The target is a bacterial anticodon-binding domain-containing protein.

Target sequence: MSGLLDFLLEHYAGKFPVWLAPQQVAVLPISDRFAPYAGEVALKLKQNRVRVQVDERNEKIGKKIREAEMMRIPYMLGVGEKEMHENMLSVRRQGRGDAGILPVADFLKNIVAEISERKSVE

Starting nanobody, numbered sequentially: EVQLVESGGGLVQPGGSLRLSCAASGGTATVDNMGWFRQAPGKEREFVAAINTNVGTTAYADSVKGRFTISADNSKNTAYLQMNSLKPEDTAVYYCAKREDFQFNDWGQGTLVTVSS

Folding the sequences together gives this model.
């Protein structure tokens, strides 16, 4: 990975496929009330070796999304009232926009598969 | 501004079916990112289903999974909720809503569904 990683960093110009991205997922609570749920989601992702951060700031969700996109994070996960109550995630894919709402288990399955298959940037 | 109008509500016996429609007009006039919510008397509005037609994903509250199906037809600017195997606890005012930035910001006025036992 290390020598190949140097080549891939240069080749991708910092726009990594998900398996290679320094931060793969940003969990974005819609308000600070949902930070505990966001932390639970982040823990499940970390337990599956996904590189994840949580934006716990008391900030508007639109700004959190914009900043995560500027950081080139492949996946952004919105979590609010319905996500918490139904154990779901709102998903946004870098470059593709809103990707719908998924159960946590389904998102985990999908991203783990994407990482293990080492899919290219689209 | 986007306007959303629900229709198709009514009285139905337990075990019956109804199909709700949500016609979108104004603004972008698209139904590519839509949801259905419901509010029973004396309860908070709760999530029912959501669809994103751009990526072909759907999500359902556990209470309706397997019984309800959300769909959308962008050529008709209309979203649908097919409700099968209806139960008295499904009695509620049903609202459609349009989603942007992880939030539902535009809402219809609602259509009443009554499932009488």
């Amino acid at each position: 990975m290390s020598g190949l990683l140097d080549f891939l960093l240069e080749h991708y110009a910092g726009k990594f496929p998900v398996w290679l991205a320094p931060q793969q997922v940003a969990v974005l609570p819609i308000s600070d009330r949902f930070a505990p749920y966001a932390g639970e989601v982040a823990l499940k992702l970390k337990q599956n070796r996904v590189r994840v951060q949580v934006d716990e700031r008391n900030e508007k969700i639109g700004k959190k999304i914009r900043e995560a996109e500027m950081m080139r994070i492949p996946y952004m996960l919105g979590v609010g009232e319905k996500e918490m109550h139904e154990n779901m995630l709102s998903v946004r894919r870098q470059g593709r926009g809103d990707a719908g709402i998924l159960p946590v288990a389904d998102f985990l399955k999908n991203i783990v598969a994407e990482i293990s298959e080492r899919k290219s940037v689209e | 501004e986007v306007q959303l109008v629900e229709s198709g509500g009514g009285l139905v016996q337990p075990g019956g079916s109804l199909r709700l429609s949500c016609a979108a007009s104004g603004g972008t006039a698209t139904v590519d990112n839509m949801g259905w919510f419901r509010q029973a008397p004396g309860k908070e509005r709760e999530f029912v289903a959501a669809i994103n037609t751009n990526v072909g994903t759907t999500a359902y509250a556990d209470s309706v999974k397997g019984r309800f199906t959300i769909s959308a037809d962008n050529s008709k600017n209309t979203a649908y909720l097919q409700m099968n195997s209806l139960k008295p606890e499904d009695t509620a005012v049903y609202y459609c809503a349009k989603r942007e930035d992880f939030q539902f910001n535009d809402w219809g006025q609602g259509t009443l569904v009554t499932v009488s036992s």

The structures and binding outcomes here are predictions, with no measured affinities behind them.

The first step, F102Y+F104Y in the binder's CDR3, is predicted to underperform the starting baseline by far. F102 nestles among the target's helical I61 and I65 and strand residues M76, L77, G78, S90, V91 and R92, while F104 rests against target K82. Added hydroxyls may suit these greasy contacts poorly, but the variant has no reliable pose to check.

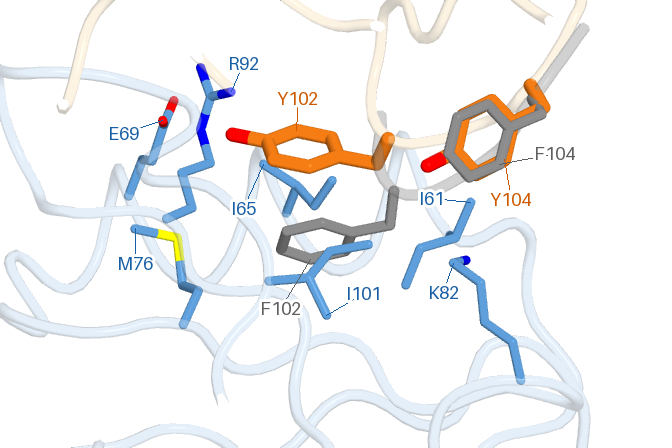
F102Y+F104Y overlaid on the baseline pose near target I61, M76 and K82, with old side chains gray, new ones orange and target residues blue. The close-ups each come from a single predicted structure, whose polar contacts are dashed; the text counts only contacts that most of the models share.

Variant F104L behaves as a severely compromised binder in the model, with no dependable placement. Leucine is still hydrophobic, so this lone swap suggests that the ring's size or flatness matters against target K82.

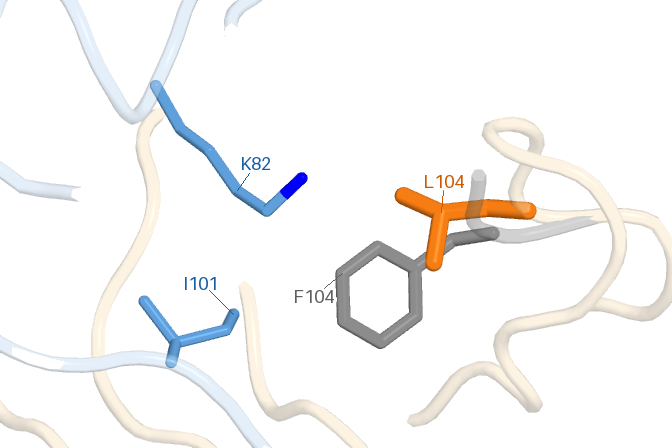
F104L overlaid on the baseline pose beside target K82 and I101.

For Q103W+F104Q, the predicted result is a large loss of binding. The swaps put a bulky ring where Q103 meets target I61 and remove the ring against target K82. The pose is uncertain, and either could be responsible.

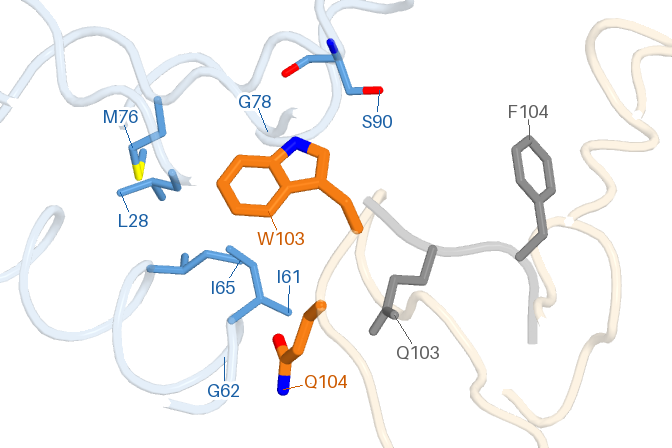
Q103W+F104Q with target I61, I65 and M76.

The pair N52S+F102L is predicted to fall far below the baseline. In CDR2, N52 hydrogen-bonds to the backbone of target D98 and lies against G100; the shorter serine hardly reaches either. Leucine at 102 keeps target I65, S90, V91 and R92 but loses I61, M76, L77 and G78, suggesting an underfilled pocket.

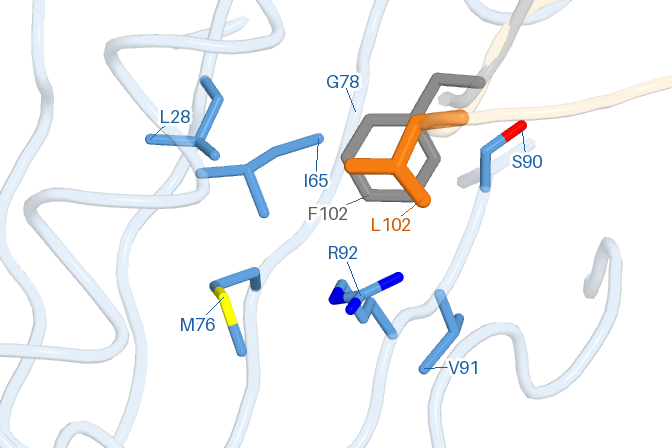
F102L with target I65, S90, V91 and R92.

Variant V55L+F102Y models as a much poorer binder, without a trustworthy pose. It enlarges the CDR2 valine touching target A99 and adds a hydroxyl in the pocket. Tyrosine at 102 has now appeared in separate losing pairs, which is suggestive but does not isolate it.

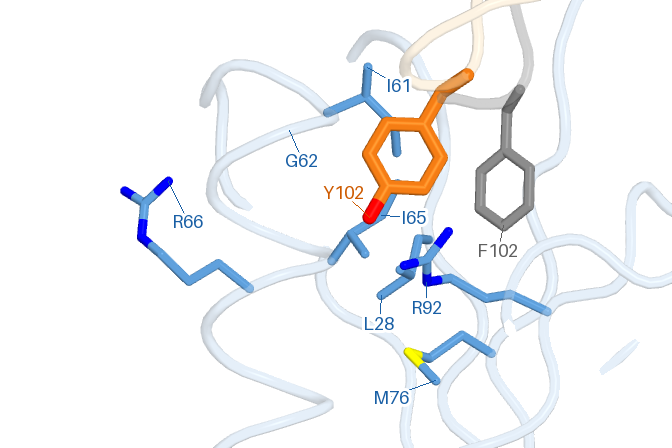
F102Y overlaid on the baseline pose among target I61, I65, M76 and R92.

With R99Y+F104Y, computed binding drops steeply. The binder's R99, in CDR3, hydrogen-bonds to target S90, forms a salt bridge with D98 and leans on I101, though it sits near the like-charged K82. A rigid tyrosine may fit badly here, but the position 104 change and an unresolved pose cloud the reading.

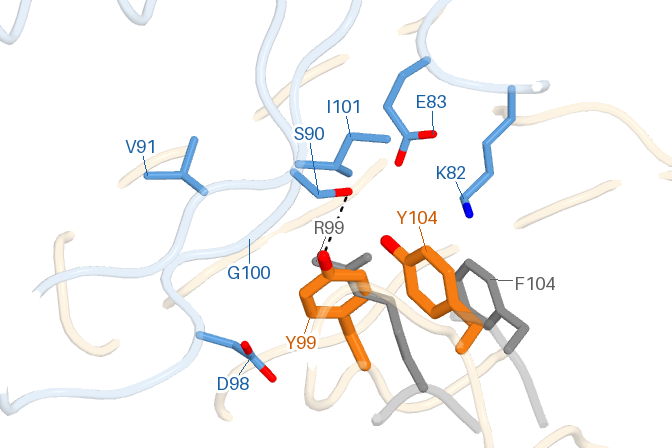
R99Y+F104Y with target K82, S90, D98 and I101.

The swaps T58I+D101S are expected to underperform the baseline badly. The binder's T58, in CDR2, only grazes target I101, and its D101, in CDR3, rests on target I65. Serine removes charge and some reach, but no credible pose shows whether that is the cause.

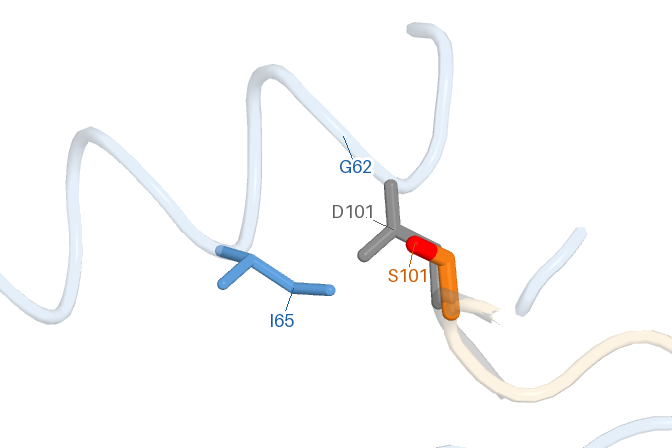
D101S beside target G62 and I65.

Variant N33T is a weaker binder in prediction. In CDR1, N33 hydrogen-bonds to target D98, whereas threonine merely touches it. The binder's N52 picks up a bond to D98, and its Q103 loses target I61. Asparagine's longer amide probably serves the carboxylate better.

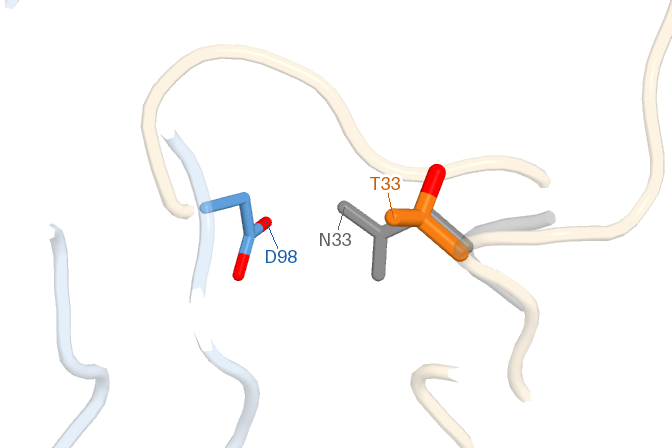
N33T beside target D98.

For A59W+F102V, the modelled result is a heavy loss. The small A59 of CDR2 fits against target I101, where tryptophan may crowd, and valine would fill much less of the pocket than F102. Both ideas are conjecture, since the complex cannot be placed reliably.

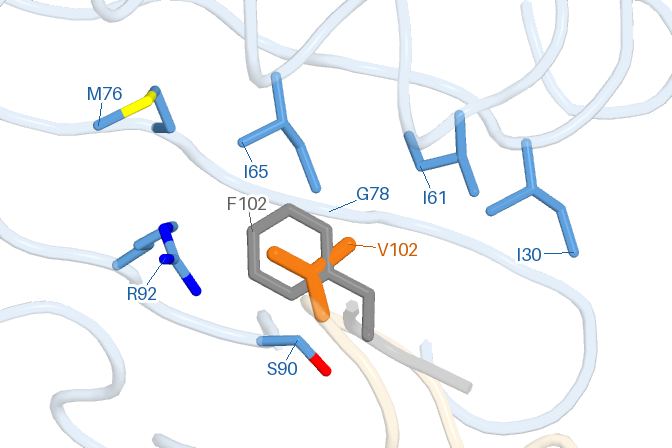
F102V with target I61, I65, M76 and S90.

The swap D101H is predicted to trail the baseline. Histidine only brushes target I61 and I65, where aspartate sat against I65, and the neighbouring F102 loses target V91. The change may disturb how CDR3 seats its ring.

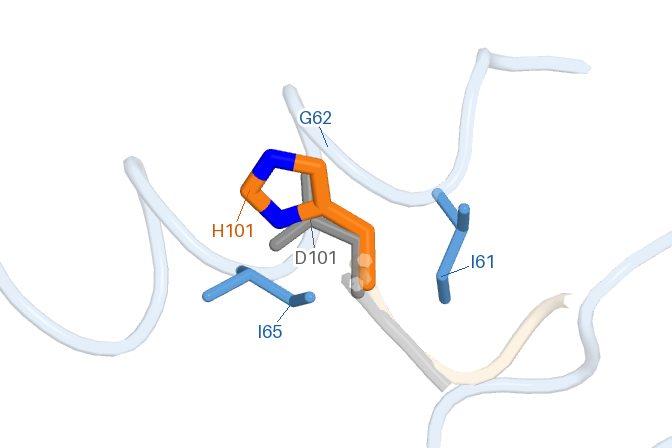
D101H near target I61, G62 and I65.

Variant F102T+Q103R comes out as a far weaker predicted binder, with no settled pose. It offers the largely hydrophobic pocket a small polar residue and puts a positive charge by target I61. Their effects cannot be separated.

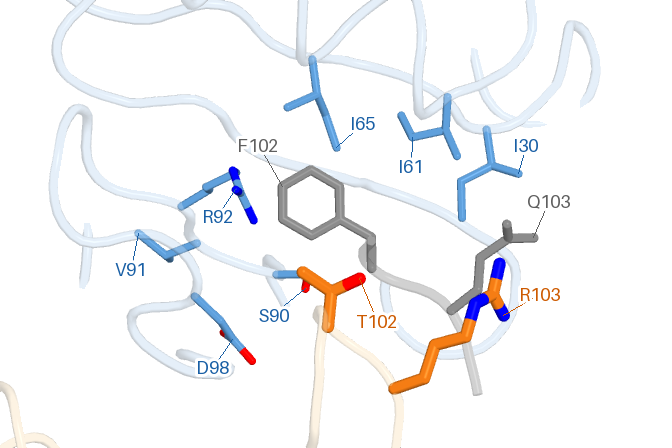
F102T+Q103R with target I61, I65 and R92.

With N33V+T58E, predicted binding suffers a large loss. Valine touches target D98 but cannot hydrogen-bond through its side chain, and glutamate at 58 finds no lasting partner. The binder shifts: its framework F47 leaves target K82 and M88, and its T57 leaves target L102.

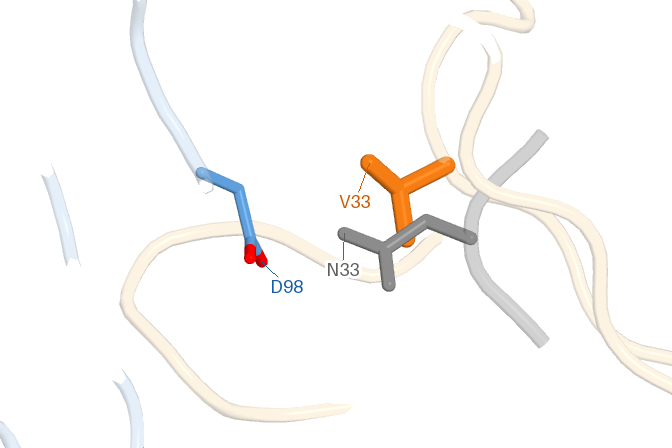
N33V beside target D98.

The swap R99Q is predicted to outperform the baseline, and is carried forward. Glutamine keeps the hydrogen bond to target S90, gives up the D98 salt bridge and I101 contact, and no longer holds a positive charge near target K82. Relief of that repulsion plausibly outweighs the losses.

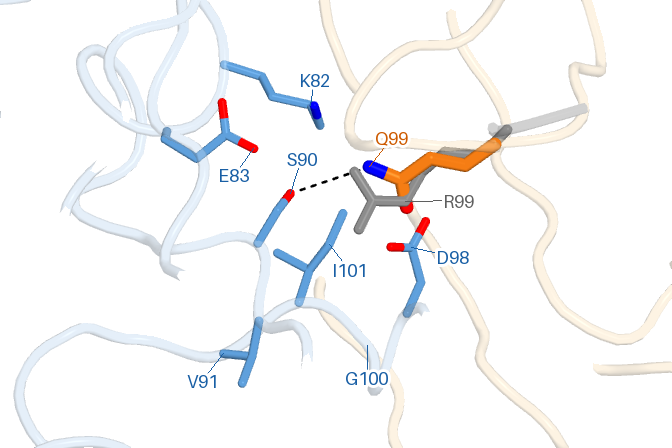
R99Q with target K82, S90, D98 and I101.

Variant T58I+Q103E behaves as an improved binder in the model and becomes the baseline, retaining Q99. Isoleucine still only skims target I101, and glutamate touches target I61 as glutamine did. Nearby, the binder's T57 trades target L102 for a hydrogen bond to the A99 backbone, and its F104 gains target I101. These adjustments may explain the gain, but neither swap can claim it alone.

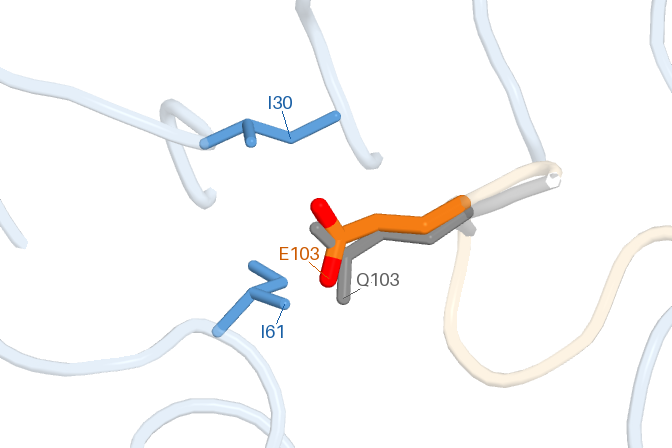
Q103E beside target I30 and I61.

For E100Y+F102P, the computed result is a large loss against this baseline. The binder's E100, in CDR3, scarcely meets target D98, while proline at 102 removes the pocket-filling ring and constrains the loop. That swap is the likelier culprit, though no firm pose confirms it.

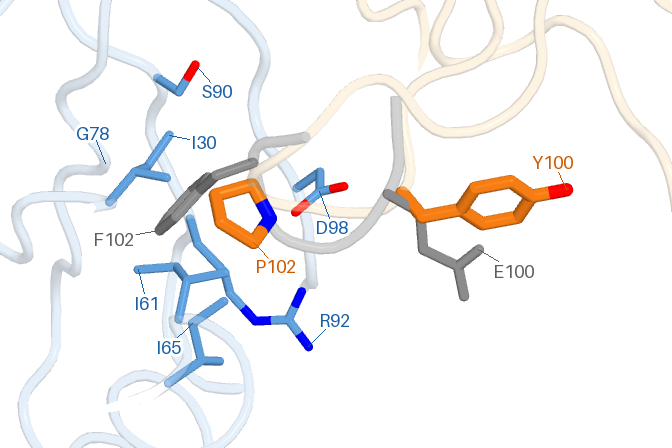
E100Y+F102P overlaid on the baseline pose near target I61, I65, R92 and D98.

The pair A59L+F102A is predicted to lag far behind the baseline. It adds bulk against target I101 and cuts the pocket residue to a methyl group. Crowding and an empty cavity are both possible, but the binder's placement is unreliable.

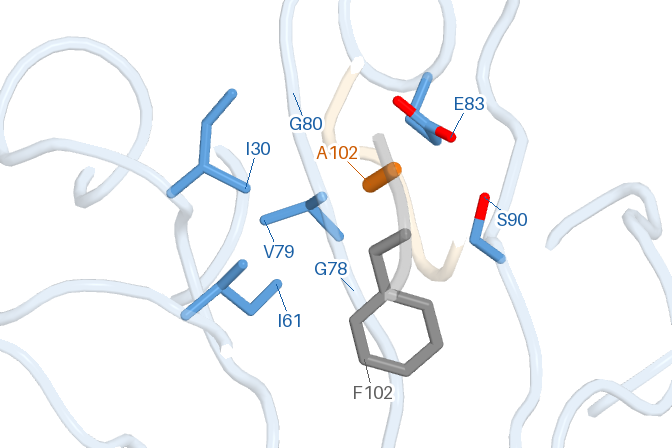
F102A with target I61, G78 and S90.

Variant T28S+T57N is a better binder in prediction, and both swaps join the baseline. Position 28 in CDR1 has no persistent target contact with either residue. Asparagine at 57 in CDR2 keeps the bond to the backbone of target A99 and also reaches L102, making it the more likely contributor.

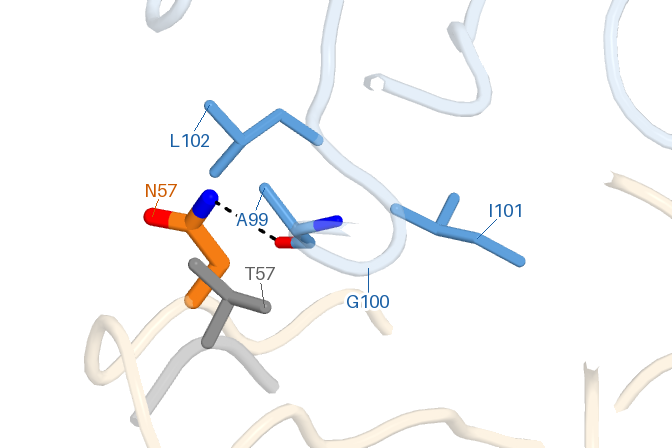
T57N along target A99, G100, I101 and L102.

With N52W+I58V, modelled binding falls sharply. Tryptophan spreads across target D98 through I101 but loses asparagine's backbone hydrogen bond, and valine loses isoleucine's faint contacts. CDR3 gains some contacts, yet the binder's framework F37 and F47 leave target K82, and F47 leaves M88. The larger ring may be prying the framework away.

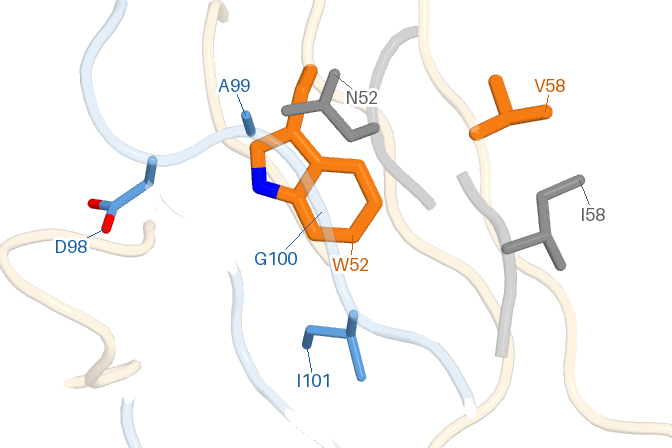
N52W+I58V with target D98, A99, G100 and I101.

The reversions I58T+Q99R are predicted to underperform the baseline. Threonine loses slight contacts with target L102 and P103. Arginine restores the salt bridge to target D98 but also the repulsion near K82, and the binder's F37 loses K82. This agrees with the earlier preference for glutamine, although both swaps may contribute.

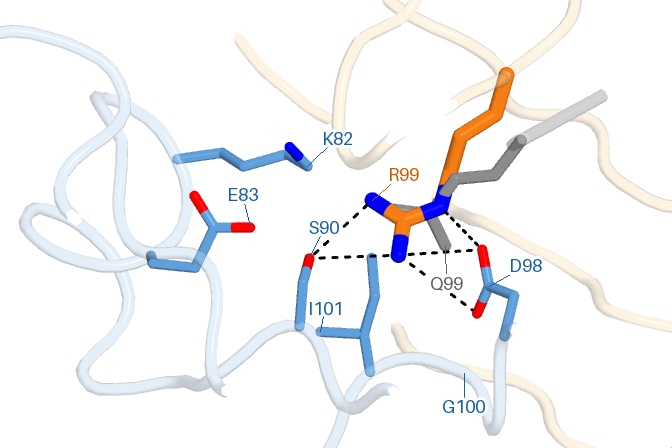
Q99R with target K82, S90, D98 and I101.

The best design carries T28S+T57N+T58I+R99Q+Q103E. It has a confidently modelled interface and is predicted to bind far better than the start.

Final sequence: EVQLVESGGGLVQPGGSLRLSCAASGGSATVDNMGWFRQAPGKEREFVAAINTNVGNIAYADSVKGRFTISADNSKNTAYLQMNSLKPEDTAVYYCAKQEDFEFNDWGQGTLVTVSS

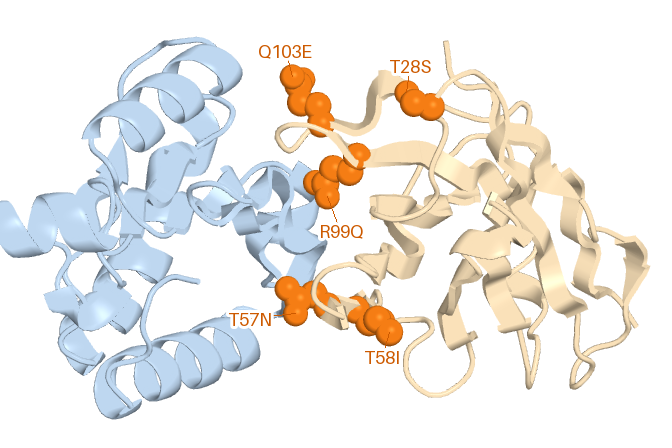
The final complex, target pale blue and binder pale orange, with side chains that differ from the start as orange spheres.

The predictions favor a phenylalanine at binder position 102, filling the pocket between the target's I61 and I65 helix and its strands. Every design replacing it fares much worse, though always alongside another swap. They also favor F104 against target K82 and I101, where even leucine is a poor substitute, with framework F37 and F47 staying on K82.

Along target D98 to L102, the predictions favor modestly sized side chains: binder N52 and N57 bonding to backbone, N33 near D98, and A59 against I101. In CDR3, they favor a neutral Q99 bonding to target S90, and D101, which in the final model touches target I65 and forms a salt bridge with R92. The binder's I58 and E103 are favored as a pair. What the models suggest avoiding is positive charge near target K82, extra bulk at binder positions 52 and 59, and any change to the rings at 102 and 104.